The binder covers a largely helical surface of the Mrr-like N-terminal domain-containing protein of a bacterial restriction system. Exposed aromatic side chains lie among acidic and basic ones there, and a short stretch of loop completes the site.

Target sequence: MIKREELQDWVIAALKESGGSASIAEVARHIWINHENDLLASGELFFTWQYDMRWACTRLRERNIVQAAAESKRGIWTLSRL

The starting design is an antibody Fv: VH: QVQLVQSGAEVKKPGASVKVSCKASGYTFTKYFMHWVRQAPGQGLEWMGYIFPKTGKAKYNEKFKGKATMTSDTSASTAYMELSSLRSDDTAVYYCARADLYRGLIDYWGQGTTVTVSS VL: DIVMTQSPSTLSASVGDRVTITCKASQSEDGVLAWYQQKPGKAPKLLISDDYERASGVPSRFSGSGSGTEFTLTISSLQPDDFATYFCQQLARGIVTFGQGTKLEIK

All structures and binding outcomes described here are computed predictions, and none has been measured. Numbering runs sequentially along each chain, and binder residues are marked heavy or light.

At the start, the heavy chain covers target W32, L40, F46 and F47, with salt bridges to target E36 and E44. The light chain meets target Y51, R54 and R74. Each round modifies the running best and is compared with it.

## Round 1: heavy Y102Q

For heavy Y102Q, predicted binding to the target is much lower. The tyrosine, in CDR-H3, rests against target A28, R29 and W32. The variant cannot be placed reliably, so its contacts are unknown, but polar glutamine is plausibly a poor replacement for a broad ring. Tyrosine stays.

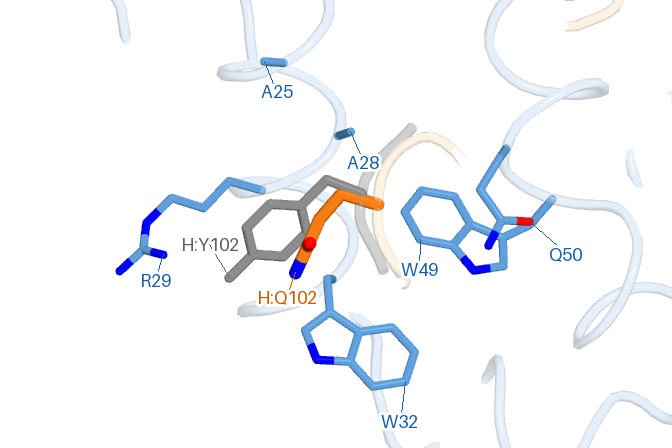
Heavy Y102Q, with the old side chain gray, the new one orange, and target A25, A28, R29, W32, W49 and Q50 blue. Throughout, dashed lines are the polar contacts of just the one model drawn; the text goes by what most predictions agree on, which may be fewer bonds.

## Round 2: heavy K59I

Heavy K59I, applied to this binder, is predicted to yield a looser binder. In CDR-H2, the lysine forms a salt bridge with target E44 and lies against target F47. No dependable structure emerges for the variant, although isoleucine's inability to pair with glutamate is a likely cause. Lysine is retained.

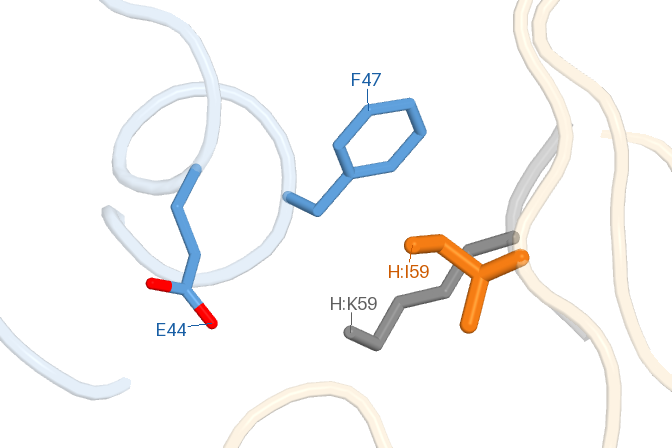
Heavy K59I beside target E44 and F47.

## Round 3: heavy K54Y and light G94K

For the variant with heavy K54Y and light G94K, binding is expected to deteriorate. Heavy K54, in CDR-H2, pairs with target E36, while light G94, in CDR-L3, only grazes target F47 and T48. The new arrangement is too uncertain to interpret. Either the missing salt bridge or crowding at the former glycine could be responsible, and neither substitution is kept.

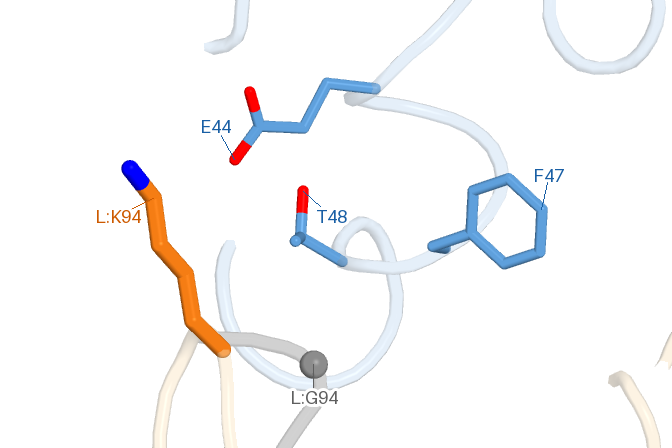
Light G94K near target E44, F47 and T48.

## Round 4: heavy G104N

With heavy G104N, the binder is predicted to hold the target more firmly. This CDR-H3 position just brushes target Q50 both before and after, so the contacts do not explain the gain. Replacing glycine may restrict the loop's flexibility. The variant becomes the running best.

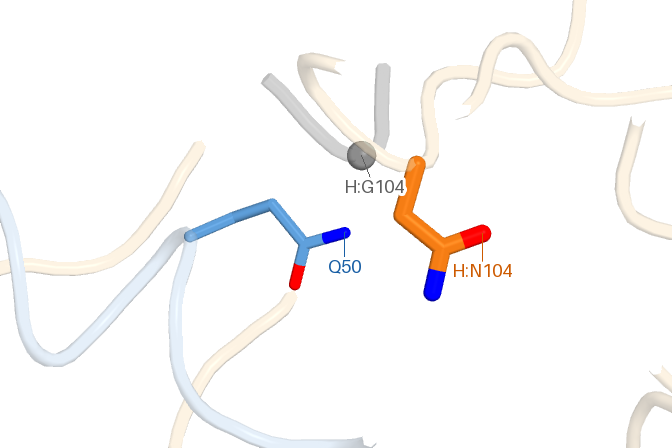
Heavy G104N near target Q50.

## Round 5: heavy Y102D and light D30S

Due to heavy Y102D and light D30S, the modelled interaction is severely undermined. Heavy D102 still touches target A28 and R29 and adds a salt bridge to the latter, but it loses target W32. In CDR-L1, light D30 leans on target R54 and hydrogen bonds to target T58, whereas serine makes no lasting contact.

The new salt bridge, even with heavy R103 now meeting target A25, apparently cannot offset these losses. The two substitutions cannot be judged separately, and both are dropped.

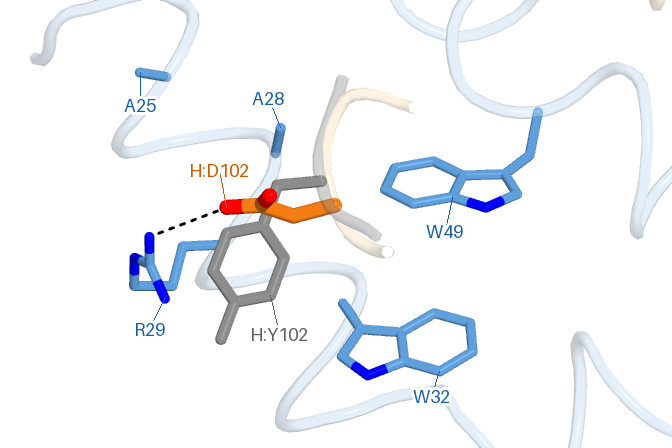
Heavy Y102D with target A25, A28, R29, W32 and W49.

## Round 6: light D51I

Light D51I is predicted to be neutral for binding. Neither side chain at this CDR-L2 position engages the target consistently, which may be why exchanging a charge for a hydrocarbon matters little. The running best is unchanged.

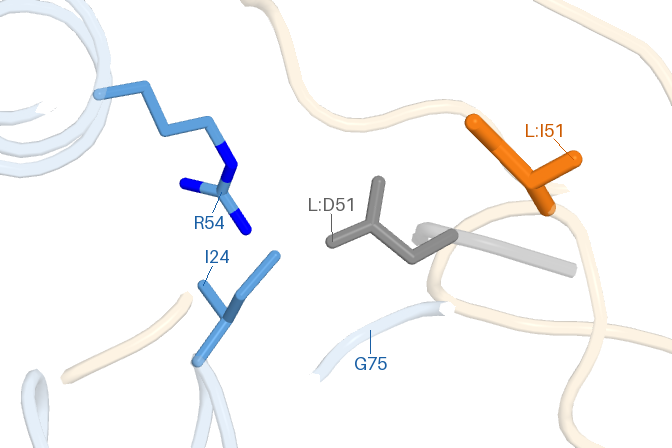
Light D51I with target I24, R54 and G75.

## Round 7: light D30Y

For light D30Y, computed binding to the target is higher. Aspartate reaches target R54 and T58, while tyrosine spreads across target Y51, R54, W55 and T58. The hydrogen bond to T58 disappears, as does one from heavy Y50 to the backbone of target F47. Broader contact with an aromatic patch seems to outweigh both, and the substitution is carried forward.

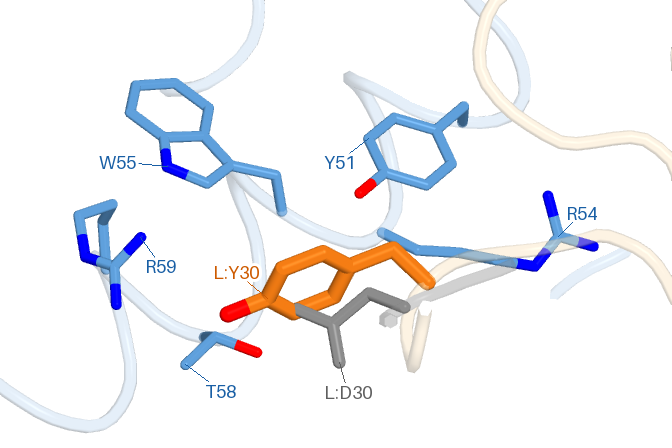
Light D30Y among target Y51, R54, W55, T58 and R59.

## Round 8: heavy T55V and Y102I

Heavy T55V and Y102I, applied together, yield a binder predicted to be about equivalent to the running best. In CDR-H2, valine resembles threonine in shape and preserves its contact with target L40. Isoleucine, like tyrosine, meets target A28, R29 and W32. Similar contacts fit the similar outcome, and neither change is adopted.

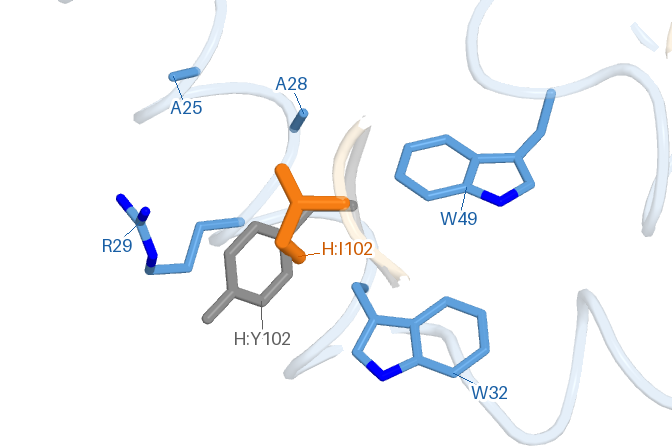
Heavy Y102I facing target A25, A28, R29, W32 and W49.

## Round 9: heavy Y102I

For the variant with heavy Y102I alone, predicted binding deteriorates. Isoleucine keeps the tyrosine's partners, but heavy F52 loses touch with target W32. A substitution can thus alter contacts elsewhere, which may account for the decline. Comparison with round 8 suggests that heavy T55V compensates there, though its own contact does not show how. Tyrosine remains.

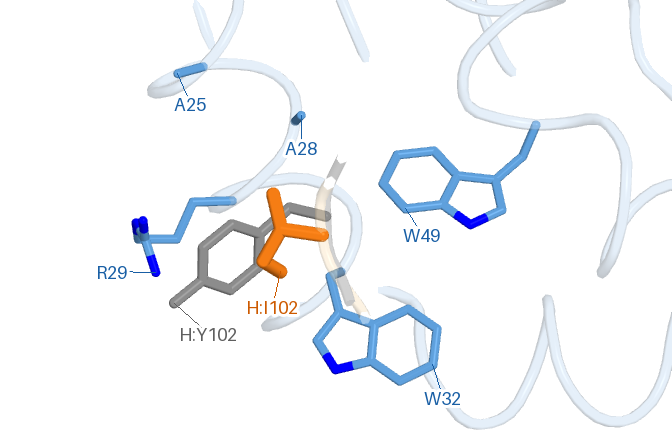
Heavy Y102I alongside target A25, A28, R29, W32 and W49.

## Round 10: heavy Y102I and light L91Y

With heavy Y102I and light L91Y, the binder is expected to hold the target less firmly. In CDR-L3, leucine scarcely reaches target Q50, whereas tyrosine settles against it and hydrogen bonds to the backbone of target F47. Heavy I102, however, keeps only target A28 and R29. Losing target W32 may cost more than the light chain gains. Both changes are set aside.

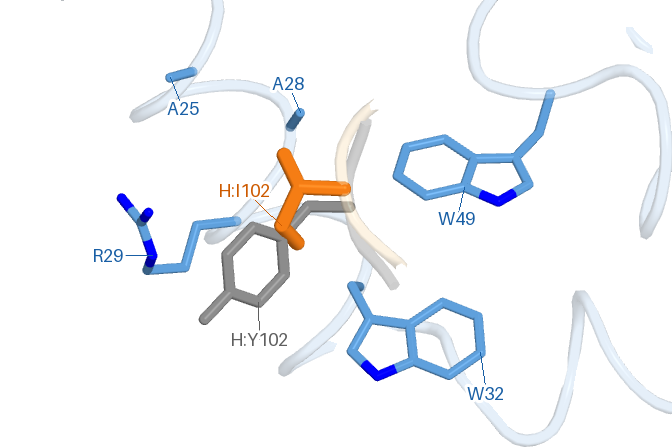
Heavy Y102I in the paired variant, with target A25, A28, R29, W32 and W49.

## Round 11: heavy Y102A and light L91Y

Due to heavy Y102A and light L91Y, the computed interaction is undermined. Light Y91 makes the same new contacts as in round 10, and alanine touches target A28 and R29 but falls short of W32. The decline is milder than in the glutamine and aspartate variants, hinting that this site tolerates small size better than polarity, although those designs also differ elsewhere. The running best stands.

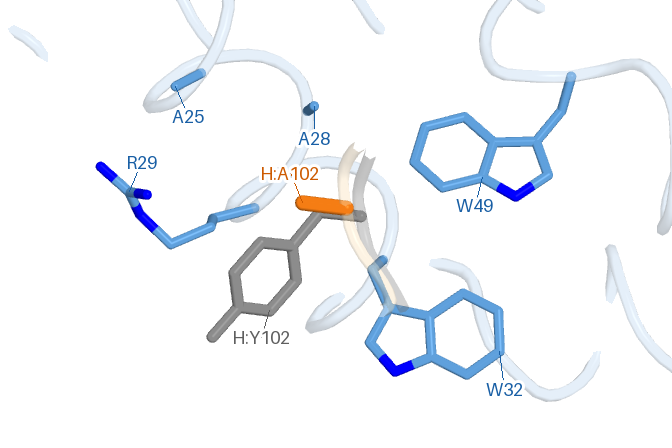
Heavy Y102A with target A25, A28, R29, W32 and W49.

## Round 12: heavy F52Y and light V32T

Heavy F52Y with light V32T is predicted to be strongly favorable for binding. The CDR-H2 ring stays against target W32, L40 and F46, and the tyrosine adds a hydrogen bond to target E36. A hydroxyl-bearing ring suits a hydrophobic patch with an acidic rim.

In CDR-L1, valine skims target Q50 and R54, while threonine sits properly against R54. Light Y52 also gains a hydrogen bond to the backbone of target R74, and light D50 loses its salt bridge to target R54. Credit belongs to the pair, and both enter the running best.

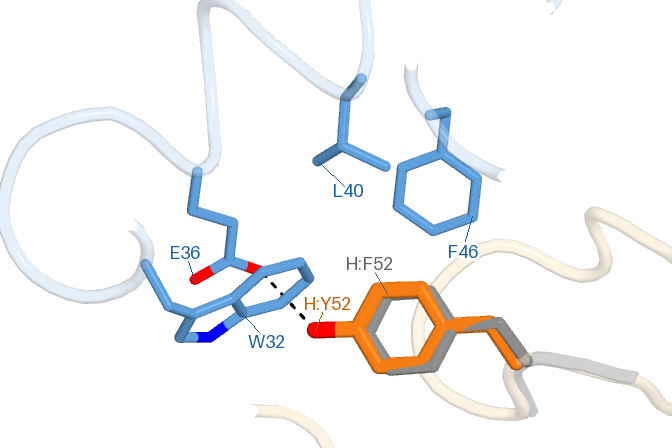
Heavy F52Y among target W32, E36, L40 and F46.

## Round 13: light Y52G

For light Y52G, predicted binding is steady. This CDR-L2 tyrosine lies along target R74 and hydrogen bonds to the backbone of target R74 and G75, and glycine gives all of that up. The contacts do not explain this tolerance, though bonds to an exposed loop may be readily replaced by water. Tyrosine is kept.

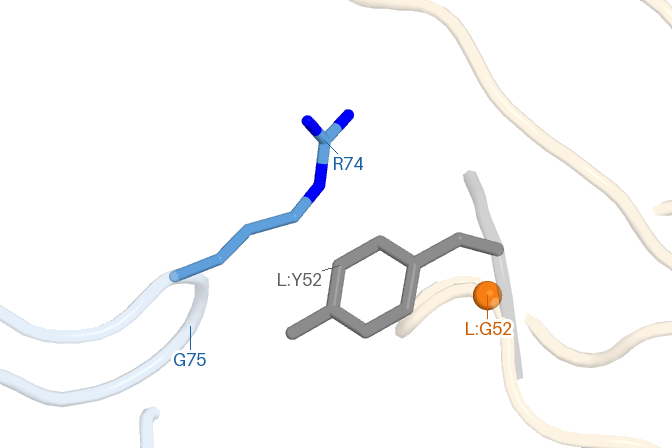
Light Y52G beside target R74 and G75.

## Round 14: heavy Y52G and light R93Y

Heavy Y52G and light R93Y, applied to this binder, yield a far looser modelled complex. Glycine abandons target W32, L40, F46 and E36, and heavy T55 and K57 stop resting against target L40. New hydrogen bonds, from heavy K57 to the backbone of target L40 and from the backbone of light G31 to target R54, do not make up for it.

In CDR-L3, tyrosine meets target Y51 as arginine does. Removing the heavy-chain ring is therefore the likelier cause, although it is not tested alone. Neither substitution is kept.

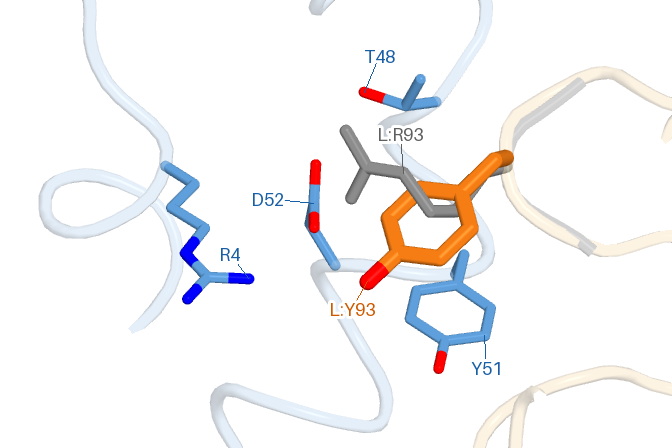
Light R93Y with target R4, T48, Y51 and D52.

## Round 15: heavy T55V and light D51G

Under heavy T55V and light D51G, the predicted interaction is essentially undisturbed. Valine maintains contact with target L40, and glycine gives up only a faint touch on target R54. Heavy K57 trades target L40 for F47, and light D50 regains its salt bridge to target R54. Meanwhile heavy Y102 loses target W32, and light Y52 loses its hydrogen bond to target R74. These shifts may roughly cancel, and the pair is not adopted.

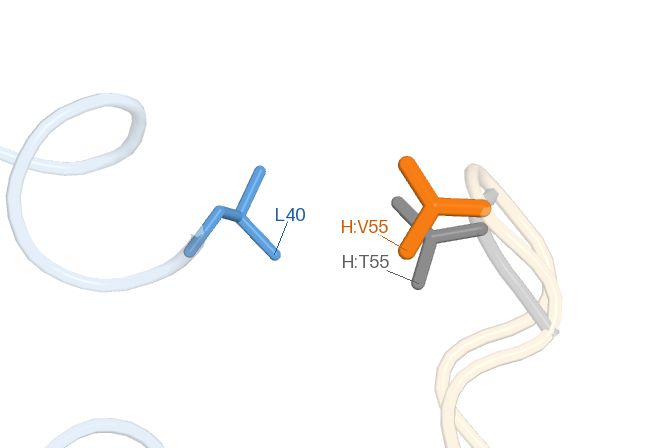
Heavy T55V beside target L40.

## Round 16: heavy Y102I

Heavy Y102I is computed to be neutral for binding in this background. Isoleucine retains target A28, R29 and W32, though light Y52 loses its hydrogen bond to target R74. Unlike in round 9, the ring at heavy position 52 stays on target W32, which may explain the different outcome. The running best keeps its tyrosine.

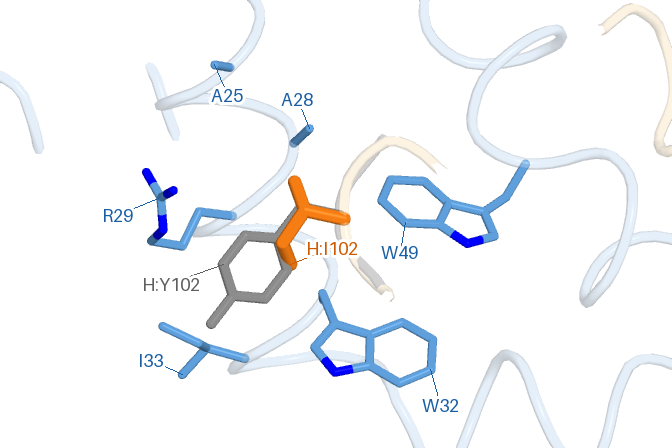
Heavy Y102I with target A25, A28, R29, W32, I33 and W49.

## Round 17: light D51G

For the light D51G variant, binding is predicted to persist about unchanged. The aspartate's marginal contact with target R54 vanishes, light D50 recovers its salt bridge there, and light Y52 loses its bond to the backbone of target R74. As in round 6, this side chain appears dispensable. The substitution is not carried forward.

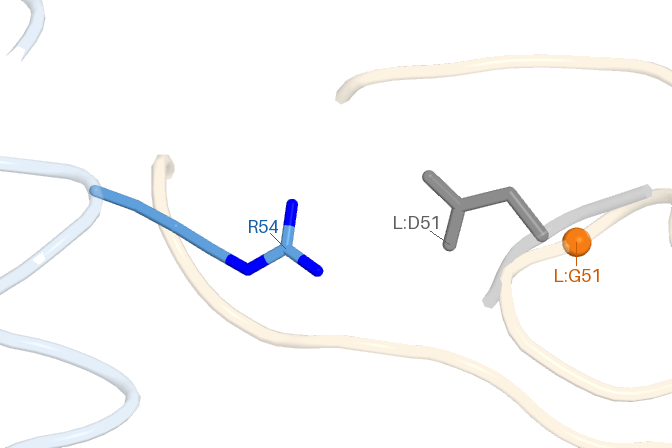
Light D51G near target R54.

## The resulting design

The overall best comes from round 12 and carries heavy F52Y and G104N with light D30Y and V32T. It is predicted to bind far better than the starting design, and its interface is modelled with confidence.

Final sequence: VH: QVQLVQSGAEVKKPGASVKVSCKASGYTFTKYFMHWVRQAPGQGLEWMGYIYPKTGKAKYNEKFKGKATMTSDTSASTAYMELSSLRSDDTAVYYCARADLYRNLIDYWGQGTTVTVSS VL: DIVMTQSPSTLSASVGDRVTITCKASQSEYGTLAWYQQKPGKAPKLLISDDYERASGVPSRFSGSGSGTEFTLTISSLQPDDFATYFCQQLARGIVTFGQGTKLEIK

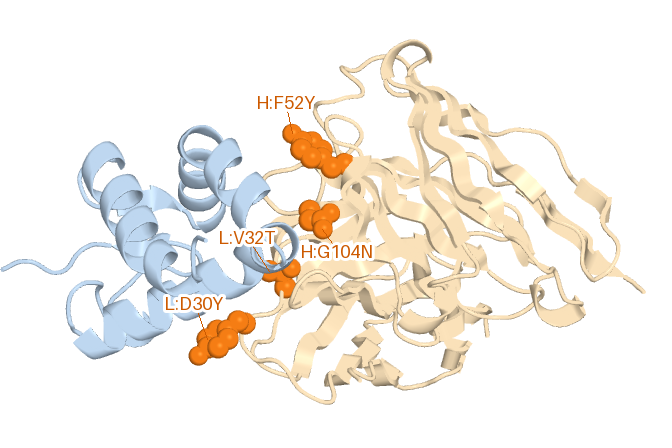
The whole final complex, with the target pale blue, the binder pale orange and the side chains that differ from the start as orange spheres.

## What this target wants

The predictions favor aromatic coverage of two patches. Tyrosine at heavy 52 covers target W32, L40 and F46 while bonding to E36, and tyrosine at light 30 spans target Y51, R54, W55 and T58. Heavy 102 needs a large, mostly nonpolar side chain that reaches target W32. Tyrosine is the dependable choice, with isoleucine matching it only in some backgrounds.

The predictions also support keeping lysine at heavy 59 opposite target E44 and, less conclusively, at heavy 54 opposite target E36. Asparagine is preferred to glycine at heavy 104, while threonine at light 32 is supported only as part of a pair. Light 51 and 52 tolerate the changes tried.

The changes to avoid are small or strongly polar residues at heavy 102, removal of the ring at heavy 52, and loss of those lysine salt bridges.